Tuning a minibinder against an Acidocella ferritin/DPS domain protein

The site on this ferritin/DPS domain-containing protein from Acidocella poses a mixed chemical problem. Exposed leucines and valines lie beside arginines, a lysine and a glutamate, so a binder has to cover greasy surface without stranding nearby polar groups away from water.

Target sequence: MHAPSDVQPQVFSTLIAALRDEAGQLLGIRPIPANTGVKLLGLLYRAEALSAQRYQLLLLRLEGAPNEALQDTFTRREAMERRHLAQLAQRIAALGGEPPVLLAHSLGEVAETLPVVVSSLLAKRGMVKLYRAAIRFLAQRDRDSAALLRLILKEEEAHIAAMRALVVPR

Starting binder, 65 residues: NKKKKIKKLIKLAKKLKKKALKKITKFFASDDDDDDDDKSNNEVILAANVYSAAKKKIKKFKKML

Computed backbone of the complex, before any changes:
């Protein structure tokens, strides 16, 4: 667990950016390690765990100032992230790996809706790019993993579109 | 004339709030998924914080009337 300290605005998007940097370093190793695919799935598992933690915290904050559209969106998102965690863990195990140990993070307190939505959109755009990089690597190396990631990515893109509608005028 | 100055401050804060929101909306209305640089991301985060600060200032100034 990371202790709650100052200077935690946008921590979710920063942590996702760090996972993308890790993926980039991993994909640059030559010769390509045999466990590269399992490690990429592990990075995605960590990203989904961070997303689940963040939406859970956001739901708790909304109890004090209800917004039905945001509550509904975040509830569906948290459930979806937990489902993605299970799918990724099962695939990692099928490949002989273990899901990485998850660290609890304080993702900060955000009282204002618009900064929350903006930081969520930025982080989710980063997650999409992480999925796309993993899919590109796995497409010819592990078609079952690539197929799973394509299904998950489609769900992520649909929810990003719904969240973007909250900040884009008609 | 104190109330007149406060009303001017509210008007300015409303302008800043609108400008910040417009910047955020424009950033996310783009179809370009590949323009993910730190400068652009930091600018949109700043705009969100400016929006929130301006909103709080408007509420504070209205209470002073």
């Amino acid at each position: 667990m990371h202790a709650p300290s100052d200077v935690q605005p946008q921590v979710f998007s920063t942590l996702i950016a760090a996972l993308r940097d890790e993926a980039g370093q991993l994909l640059g190793i030559r010769p390509i390690p045999a466990n590269t695919g399992v490690k990429l799935l592990g990075l995605l598992y960590r990203a989904e765990a961070l997303s689940a933690q963040r939406y859970q915290l956001l739901l708790l904050r909304l109890e004090g100032a209800p917004n039905e559209a945001l509550q509904d969106t975040f509830t569906r998102r948290e459930a979806m992230e937990r489902r993605h965690l299970a799918q990724l863990a099962q695939r990692i195990a099928a490949l002989g790996g273990e899901p990485p140990v998850l660290l609890a993070h304080s993702l900060g307190e955000v009282a204002e809706t618009l900064p929350v939505v903006v930081s969520s959109l930025l982080a989710k755009r980063g997650m999409v790019k992480l999925y796309r990089a993993a899919i590109r690597f796995l497409a010819q190396r592990d078609r079952d993993s690539a197929a799973l990631l394509r299904l998950i990515l489609k769900e992520e893109e649909a929810h990003i579109a719904a969240m973007r509608a909250l900040v884009v005028p008609r | 004339n104190k109330k007149k100055k406060i009303k001017k401050l509210i008007k300015l804060a409303k302008k800043l709030k609108k400008k910040a929101l417009k910047k955020i909306t424009k950033f996310f209305a783009s179809d370009d998924d590949d323009d993910d640089d730190d400068k652009s991301n930091n600018e949109v985060i700043l705009a969100a914080n400016v929006y929130s600060a301006a909103k709080k200032k408007i509420k504070k100034f209205k209470k002073m009337l």

Every structure and change in binding described here is computed, and none is measured at the bench.

At the start, the binder's two helices lie against the target's hydrophobic patch of L114, V118, L121 and L122, while the acidic loop between them reaches toward K129. Mutations are always in the binder. Residues numbered above 65 are the target's, and lower numbers are the binder's unless marked otherwise. Each design is made from the best so far, called the parent.

1. T25S/F28W/A48H alters both helices. In helix 1, T25 hydrogen-bonds to the V167 backbone and F28 nestles among V118, L121, L122 and V167; in helix 2, A48 meets P115 and V118. Swapping in these mutations is predicted to leave a weaker binder, so the parent stays. The variant cannot be placed reliably on the target. Larger rings at 28 and 48 may crowd the patch, but their effects are not separated.

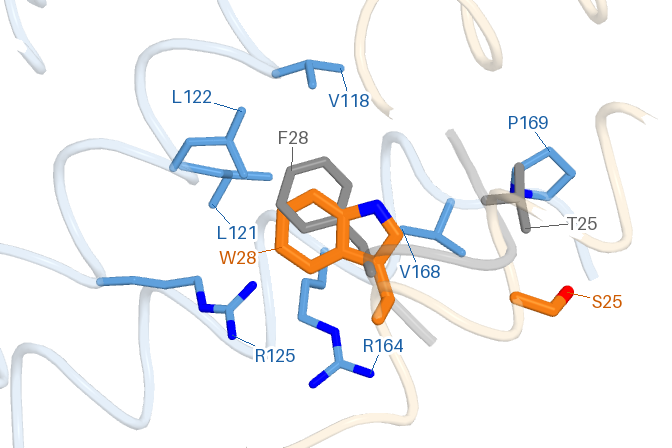
F28W and T25S near V118, L121, L122 and V168, with old side chains in gray, new ones in orange and target residues in blue. In every panel, a dashed line is a polar contact in that particular model; some don't hold up in repeat predictions, and the text doesn't count them.

2. T25N/F28P/N41D changes the same helix 1 pair, along with N41, which rests on L122 from helix 2. Set against the parent, the variant's predicted affinity comes out behind, and it is dropped. Its binding geometry is uncertain. Proline removes the aromatic ring and probably disturbs the helix, while aspartate would put a charge beside a leucine.

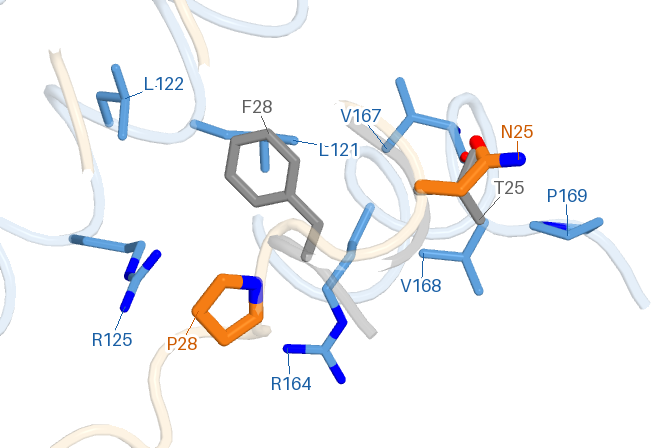
F28P and T25N, overlaid on the parent's pose, near target L121, L122, V167 and V168.

3. L21W/I45V/A48Q replaces L21, which grazes L114 from helix 1, I45, which contacts target Q10 and L122 from helix 2, and A48, over P115 and V118. Predicted affinity stands far below that of the parent, which is retained. No trustworthy pose emerges. One possibility is that glutamine cannot fit where alanine sits.

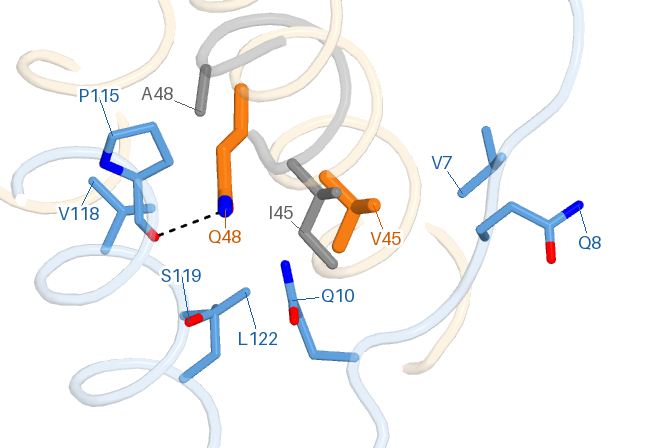
A48Q and I45V with target Q10, P115, V118 and L122.

4. I45Q alone exchanges the isoleucine against target Q10 and L122 for an amide. With it introduced, predicted affinity rises, and this design becomes the parent. Q45 still touches target Q10, trades L122 for S119, and hydrogen-bonds to the backbone of P115 and S119. The gain likely comes from these bonds, which a hydrocarbon side chain cannot make.

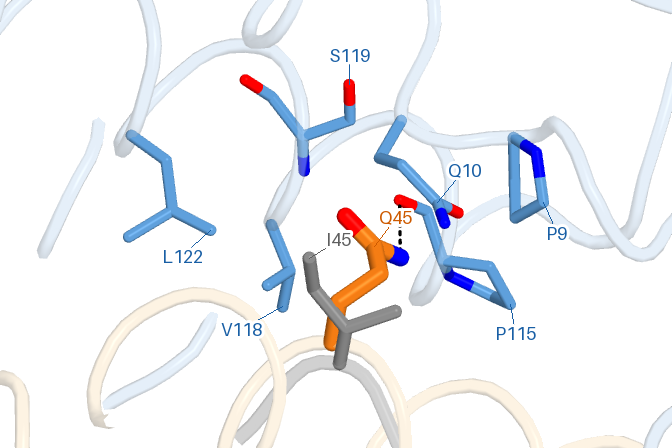
I45Q with target Q10, P115, S119 and L122.

5. D33N neutralizes a loop aspartate that has a backbone hydrogen bond to K129 and a salt bridge with R132. Predicted affinity holds about steady, and the parent is unchanged. N33 has no lasting target contact, suggesting that the lost interactions are worth little, perhaps because water competes for them.

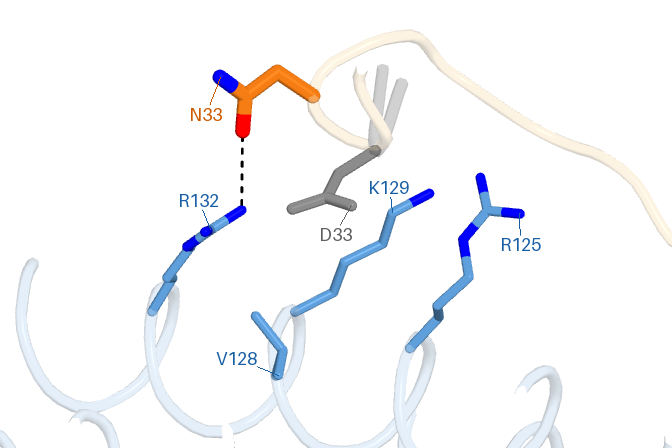
D33N with target R125, K129 and R132.

6. K56S shortens a helix 2 lysine that lies against E112 and pairs with its charge. The swap is expected to leave a roughly equal binder and is not carried forward. S56 makes no stable contact, and D36 also loses its salt bridge to target R20. Both ion pairs appear dispensable.

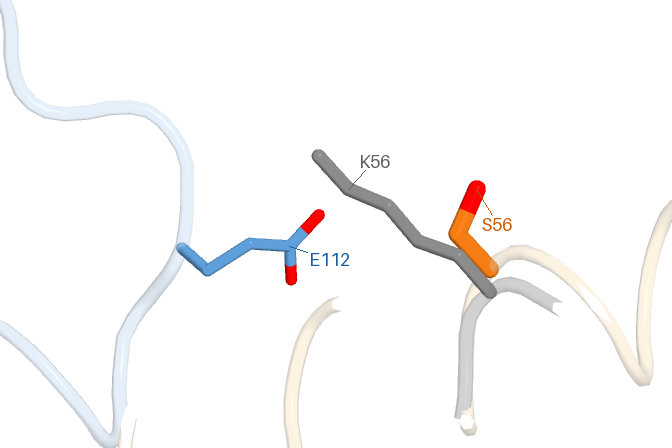
K56S beside target E112.

7. V44E/Q45Y/A48P reworks the face of helix 2, where V44 touches L122, Q45 bonds to the target backbone, and A48 sits against L114, P115 and V118. Modelled affinity comes out far behind that of the parent, which stays. No dependable pose is found. A charge against leucine, loss of the amide and a proline within the helix could each contribute.

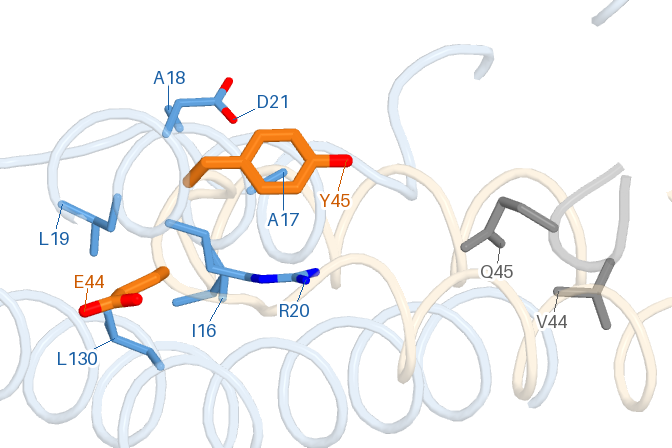
Q45Y and V44E, overlaid on the parent's pose, with target residues I16 through D21 and L130.

8. F27D/N41V/N49M changes F27, which lies on L122 and R125 from helix 1, N41, also on L122, and N49, which brushes target P9 and P115 from helix 2. Computed affinity stands far below the parent's, and the design is discarded. Its placement is unresolved. Replacing a ring with a carboxylate next to L122 is a plausible cause, though it is not tested alone.

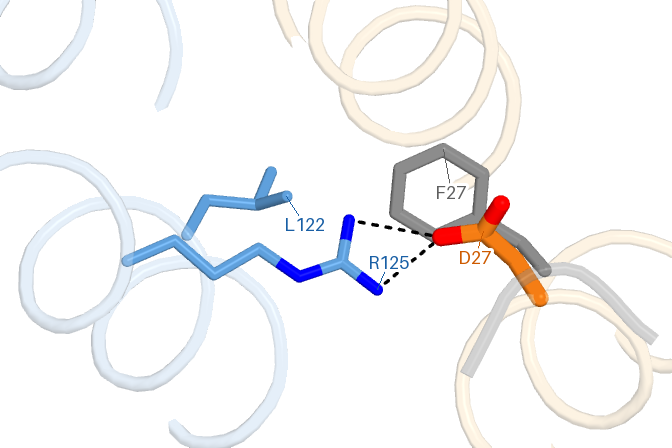
F27D with target L122 and R125.

9. D31K reverses the charge of a loop residue paired with R164. With it introduced, predicted affinity is essentially unchanged, and the parent remains. K31 finds no steady partner, and Q45 slips off target Q10. This salt bridge, too, seems to add little.

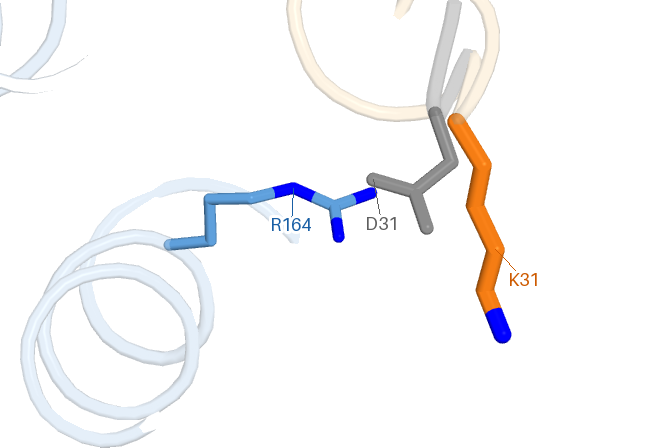
D31K beside target R164.

10. T25Y/F28R/S52V replaces the threonine bonded to V167, the phenylalanine in the hydrophobic patch, and S52, which meets E112 and P115 from helix 2. Predicted affinity declines sharply, so none is kept. Y25 touches P169 and V52 retains only P115. R28 bonds to the R164 and V167 backbone but leaves V118, L121 and L122. Meanwhile V44 loses L122, and Q45 loses its backbone bonds. The new polar contacts probably cannot repay the lost packing and bonding.

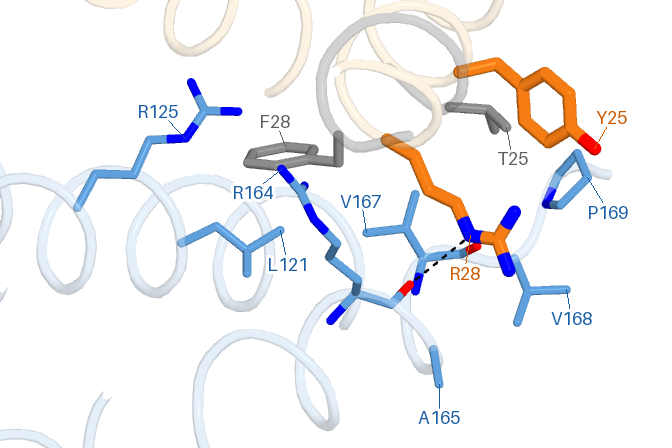
F28R and T25Y with target L121, R164, V167 and P169.

11. L21E/S30G/D36M alters L21, lightly touching L114 and V167, S30, grazing R164 at the end of helix 1, and loop residue D36, which pairs with target R20 and leans on K129. The swap is predicted to weaken binding and is set aside. E21 contacts L114, G30 makes a backbone bond to R164, and M36 lies on R125, but Q45's hydrogen bonds and D33's salt bridge disappear. A charge beside L114 or a looser helix end may shift the binder's seating.

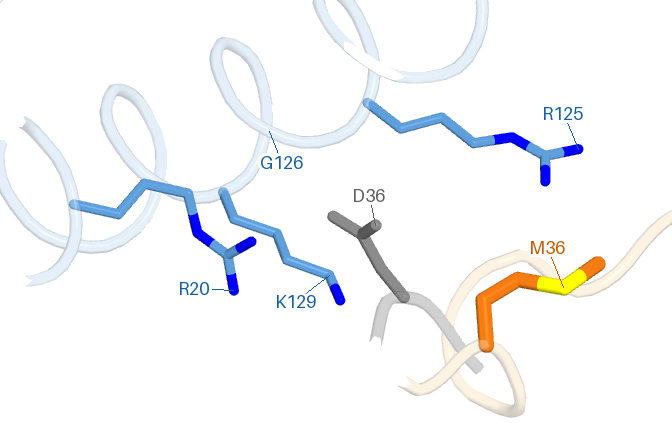
D36M with target R20, R125 and K129.

12. F27K/F28Y/A48S adds polarity at F27, on L122 and R125, at F28, amid V118, L121, L122 and V167, and at A48, on L114, P115 and V118. Set against the parent, predicted affinity comes out far behind, and the parent stays. The complex has no reliable geometry. Burying polar groups against this hydrophobic surface is likely costly, even when the changes in shape are modest.

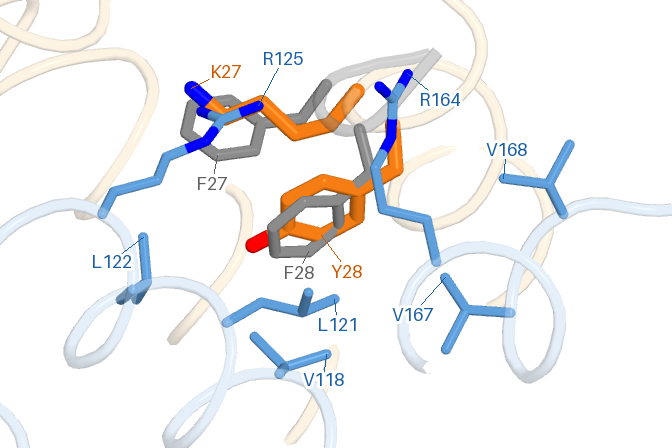
F28Y and F27K with target V118, L121, L122, R125 and V167.

13. D31L/D33E/D35S changes loop aspartates: D31 pairs with R164, D33 engages K129 and R132, and D35 skims R125. Predicted affinity stands below the parent's, and the design is dropped. L31 and E33 make only glancing contacts and S35 has no steady one, although N41 gains a bond to R125 and V44 reaches V118. Single loop charges appear expendable, but removing more may weaken attraction to this basic region.

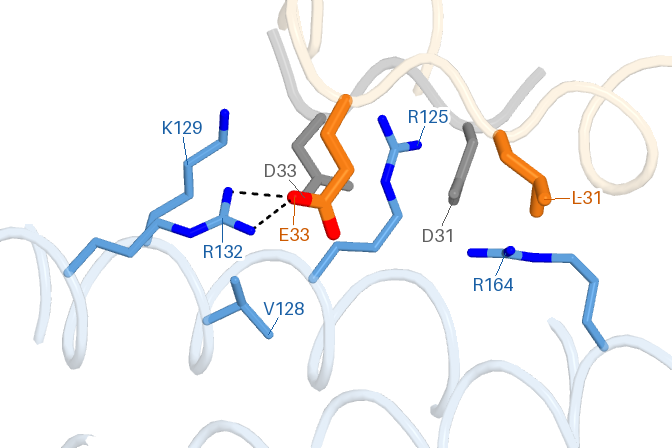
D33E and D31L with target R125, K129, R132 and R164.

14. N41M puts a flexible, nonpolar side chain in place of the amide resting on L122. Predicted affinity improves, making this the parent. M41 contacts the same leucine, and probably suits it better because burying methionine sacrifices less hydrogen bonding to water. The gain comes despite D33 losing R132 and D36 losing target R20 and K129.

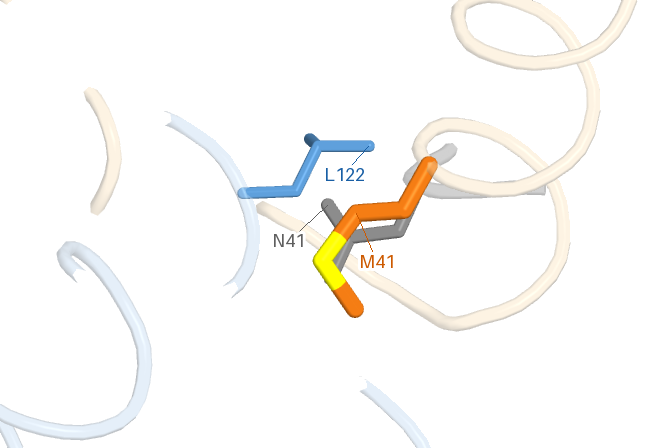
N41M beside target L122.

15. K3R/S52G/K56T changes K3, a helix 1 residue with no regular target contact, S52, on E112 and P115, and K56, paired with E112. Swapping these in is predicted to leave a much weaker binder, so the parent is kept. R3 stays unengaged, G52 hardly reaches its neighbors, and T56 hydrogen-bonds to E112. The bonds from T25 to V167 and from Q45 to P115 are lost. Since K56S is tolerated, suspicion falls on glycine, which removes packing and may loosen helix 2.

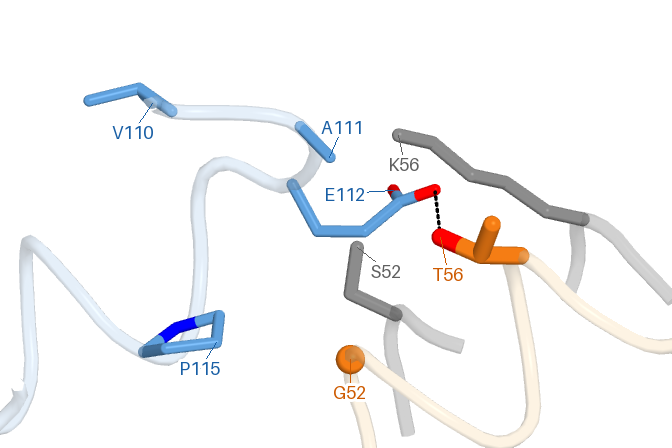
S52G and K56T with target E112 and P115.

16. I24V/F27Y/S30D adjusts helix 1, where I24 contacts L114, V118 and V167, F27 covers L122 and R125, and S30 brushes R125 and R164. The variant's predicted affinity comes out ahead, and it becomes the parent. V24 keeps L114 and V118, Y27 keeps L122, and D30 only grazes R164. Elsewhere V44 gains V118 and D33 settles against K129. A subtle reseating or added negative charge may help, but no single mutation can be credited.

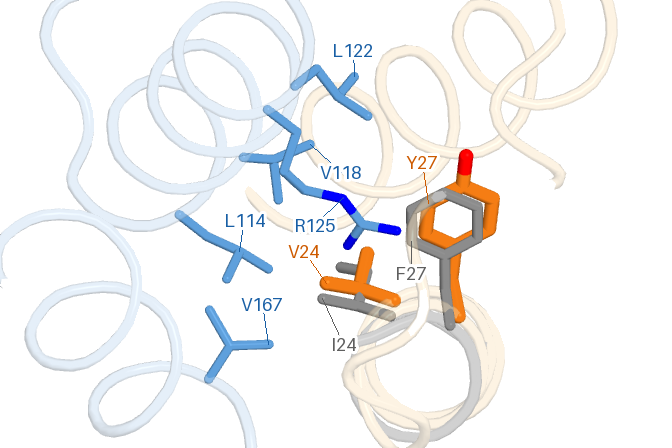
I24V and F27Y with target L114, V118, L122 and R125.

17. D31N/N42H/K56T removes the charges that pair D31 with R164 and K56 with E112, and changes N42, a helix 2 residue without a steady partner. Predicted affinity stands above the parent's, and all three mutations are carried forward. N31 just brushes R125, while H42 and T56 have no persistent contacts. A29 gains V168 but loses its bond to R164, Y27 leaves L122, and A48 leaves P115. These contacts do not explain the improvement.

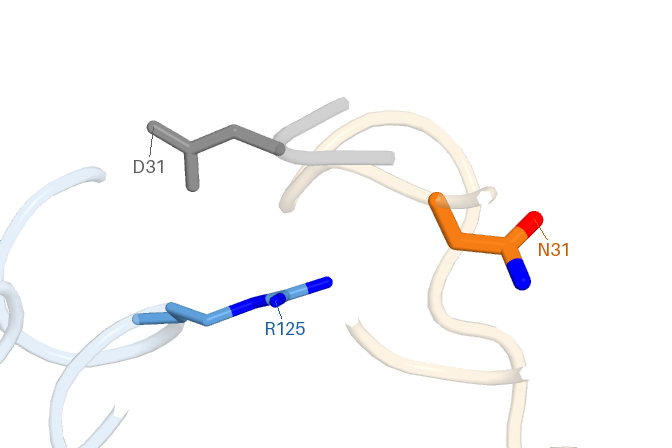
D31N beside target R125, with the earlier binder overlaid on the variant's pose.

18. Y51W enlarges the helix 2 ring that lies on L114. With it introduced, predicted affinity falls, and the parent stands. W51 touches both L114 and P115, while L21 gains L114, D36 bonds to K129 and K55 pairs with E112. The added contacts leave the decline unexplained, a reminder that touching more of the target need not mean fitting it better.

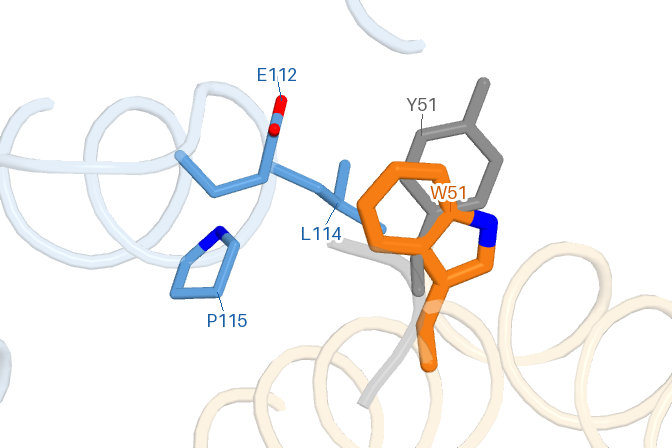
Y51W with target E112, L114 and P115.

The best overall is design 17, which carries I24V/F27Y/S30D/D31N/N41M/N42H/I45Q/K56T. It is predicted to bind far better than the starting binder, and its interface is modelled with confidence.

Final sequence: NKKKKIKKLIKLAKKLKKKALKKVTKYFADNDDDDDDDKSMHEVQLAANVYSAAKTKIKKFKKML

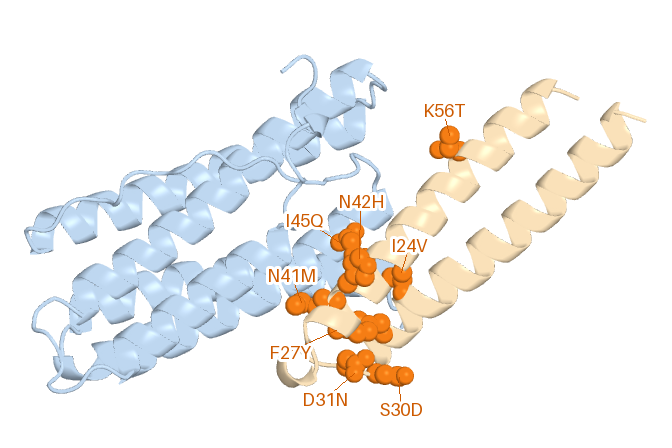
The final complex, with the target in pale blue, the binder in pale orange and side chains that differ from the start as orange spheres.

Against this target, the predictions favor a close nonpolar cover for L114, V118, L121 and L122. It comes from phenylalanine at binder position 28, modest aliphatic side chains at 24 and 44, methionine at 41 and a small alanine at 48, flanked by an aromatic ring at 27 and tyrosine at 51. Polar side chains suit the places where they can reach the target backbone, as glutamine does at 45 and threonine at 25, and serine at 52 fits against E112 and P115. Only Q45 and M41 are isolated as gains; most other preferences are inferred from contacts and grouped mutations.

The predictions also favor a broadly acidic loop near R125, K129 and R132, although no individual salt bridge tested appears essential. They disfavor tryptophan at 51, and designs that put charge into the hydrophobic patch, add bulk or polarity at 28 or 48, or place proline or glycine in the contacting helices.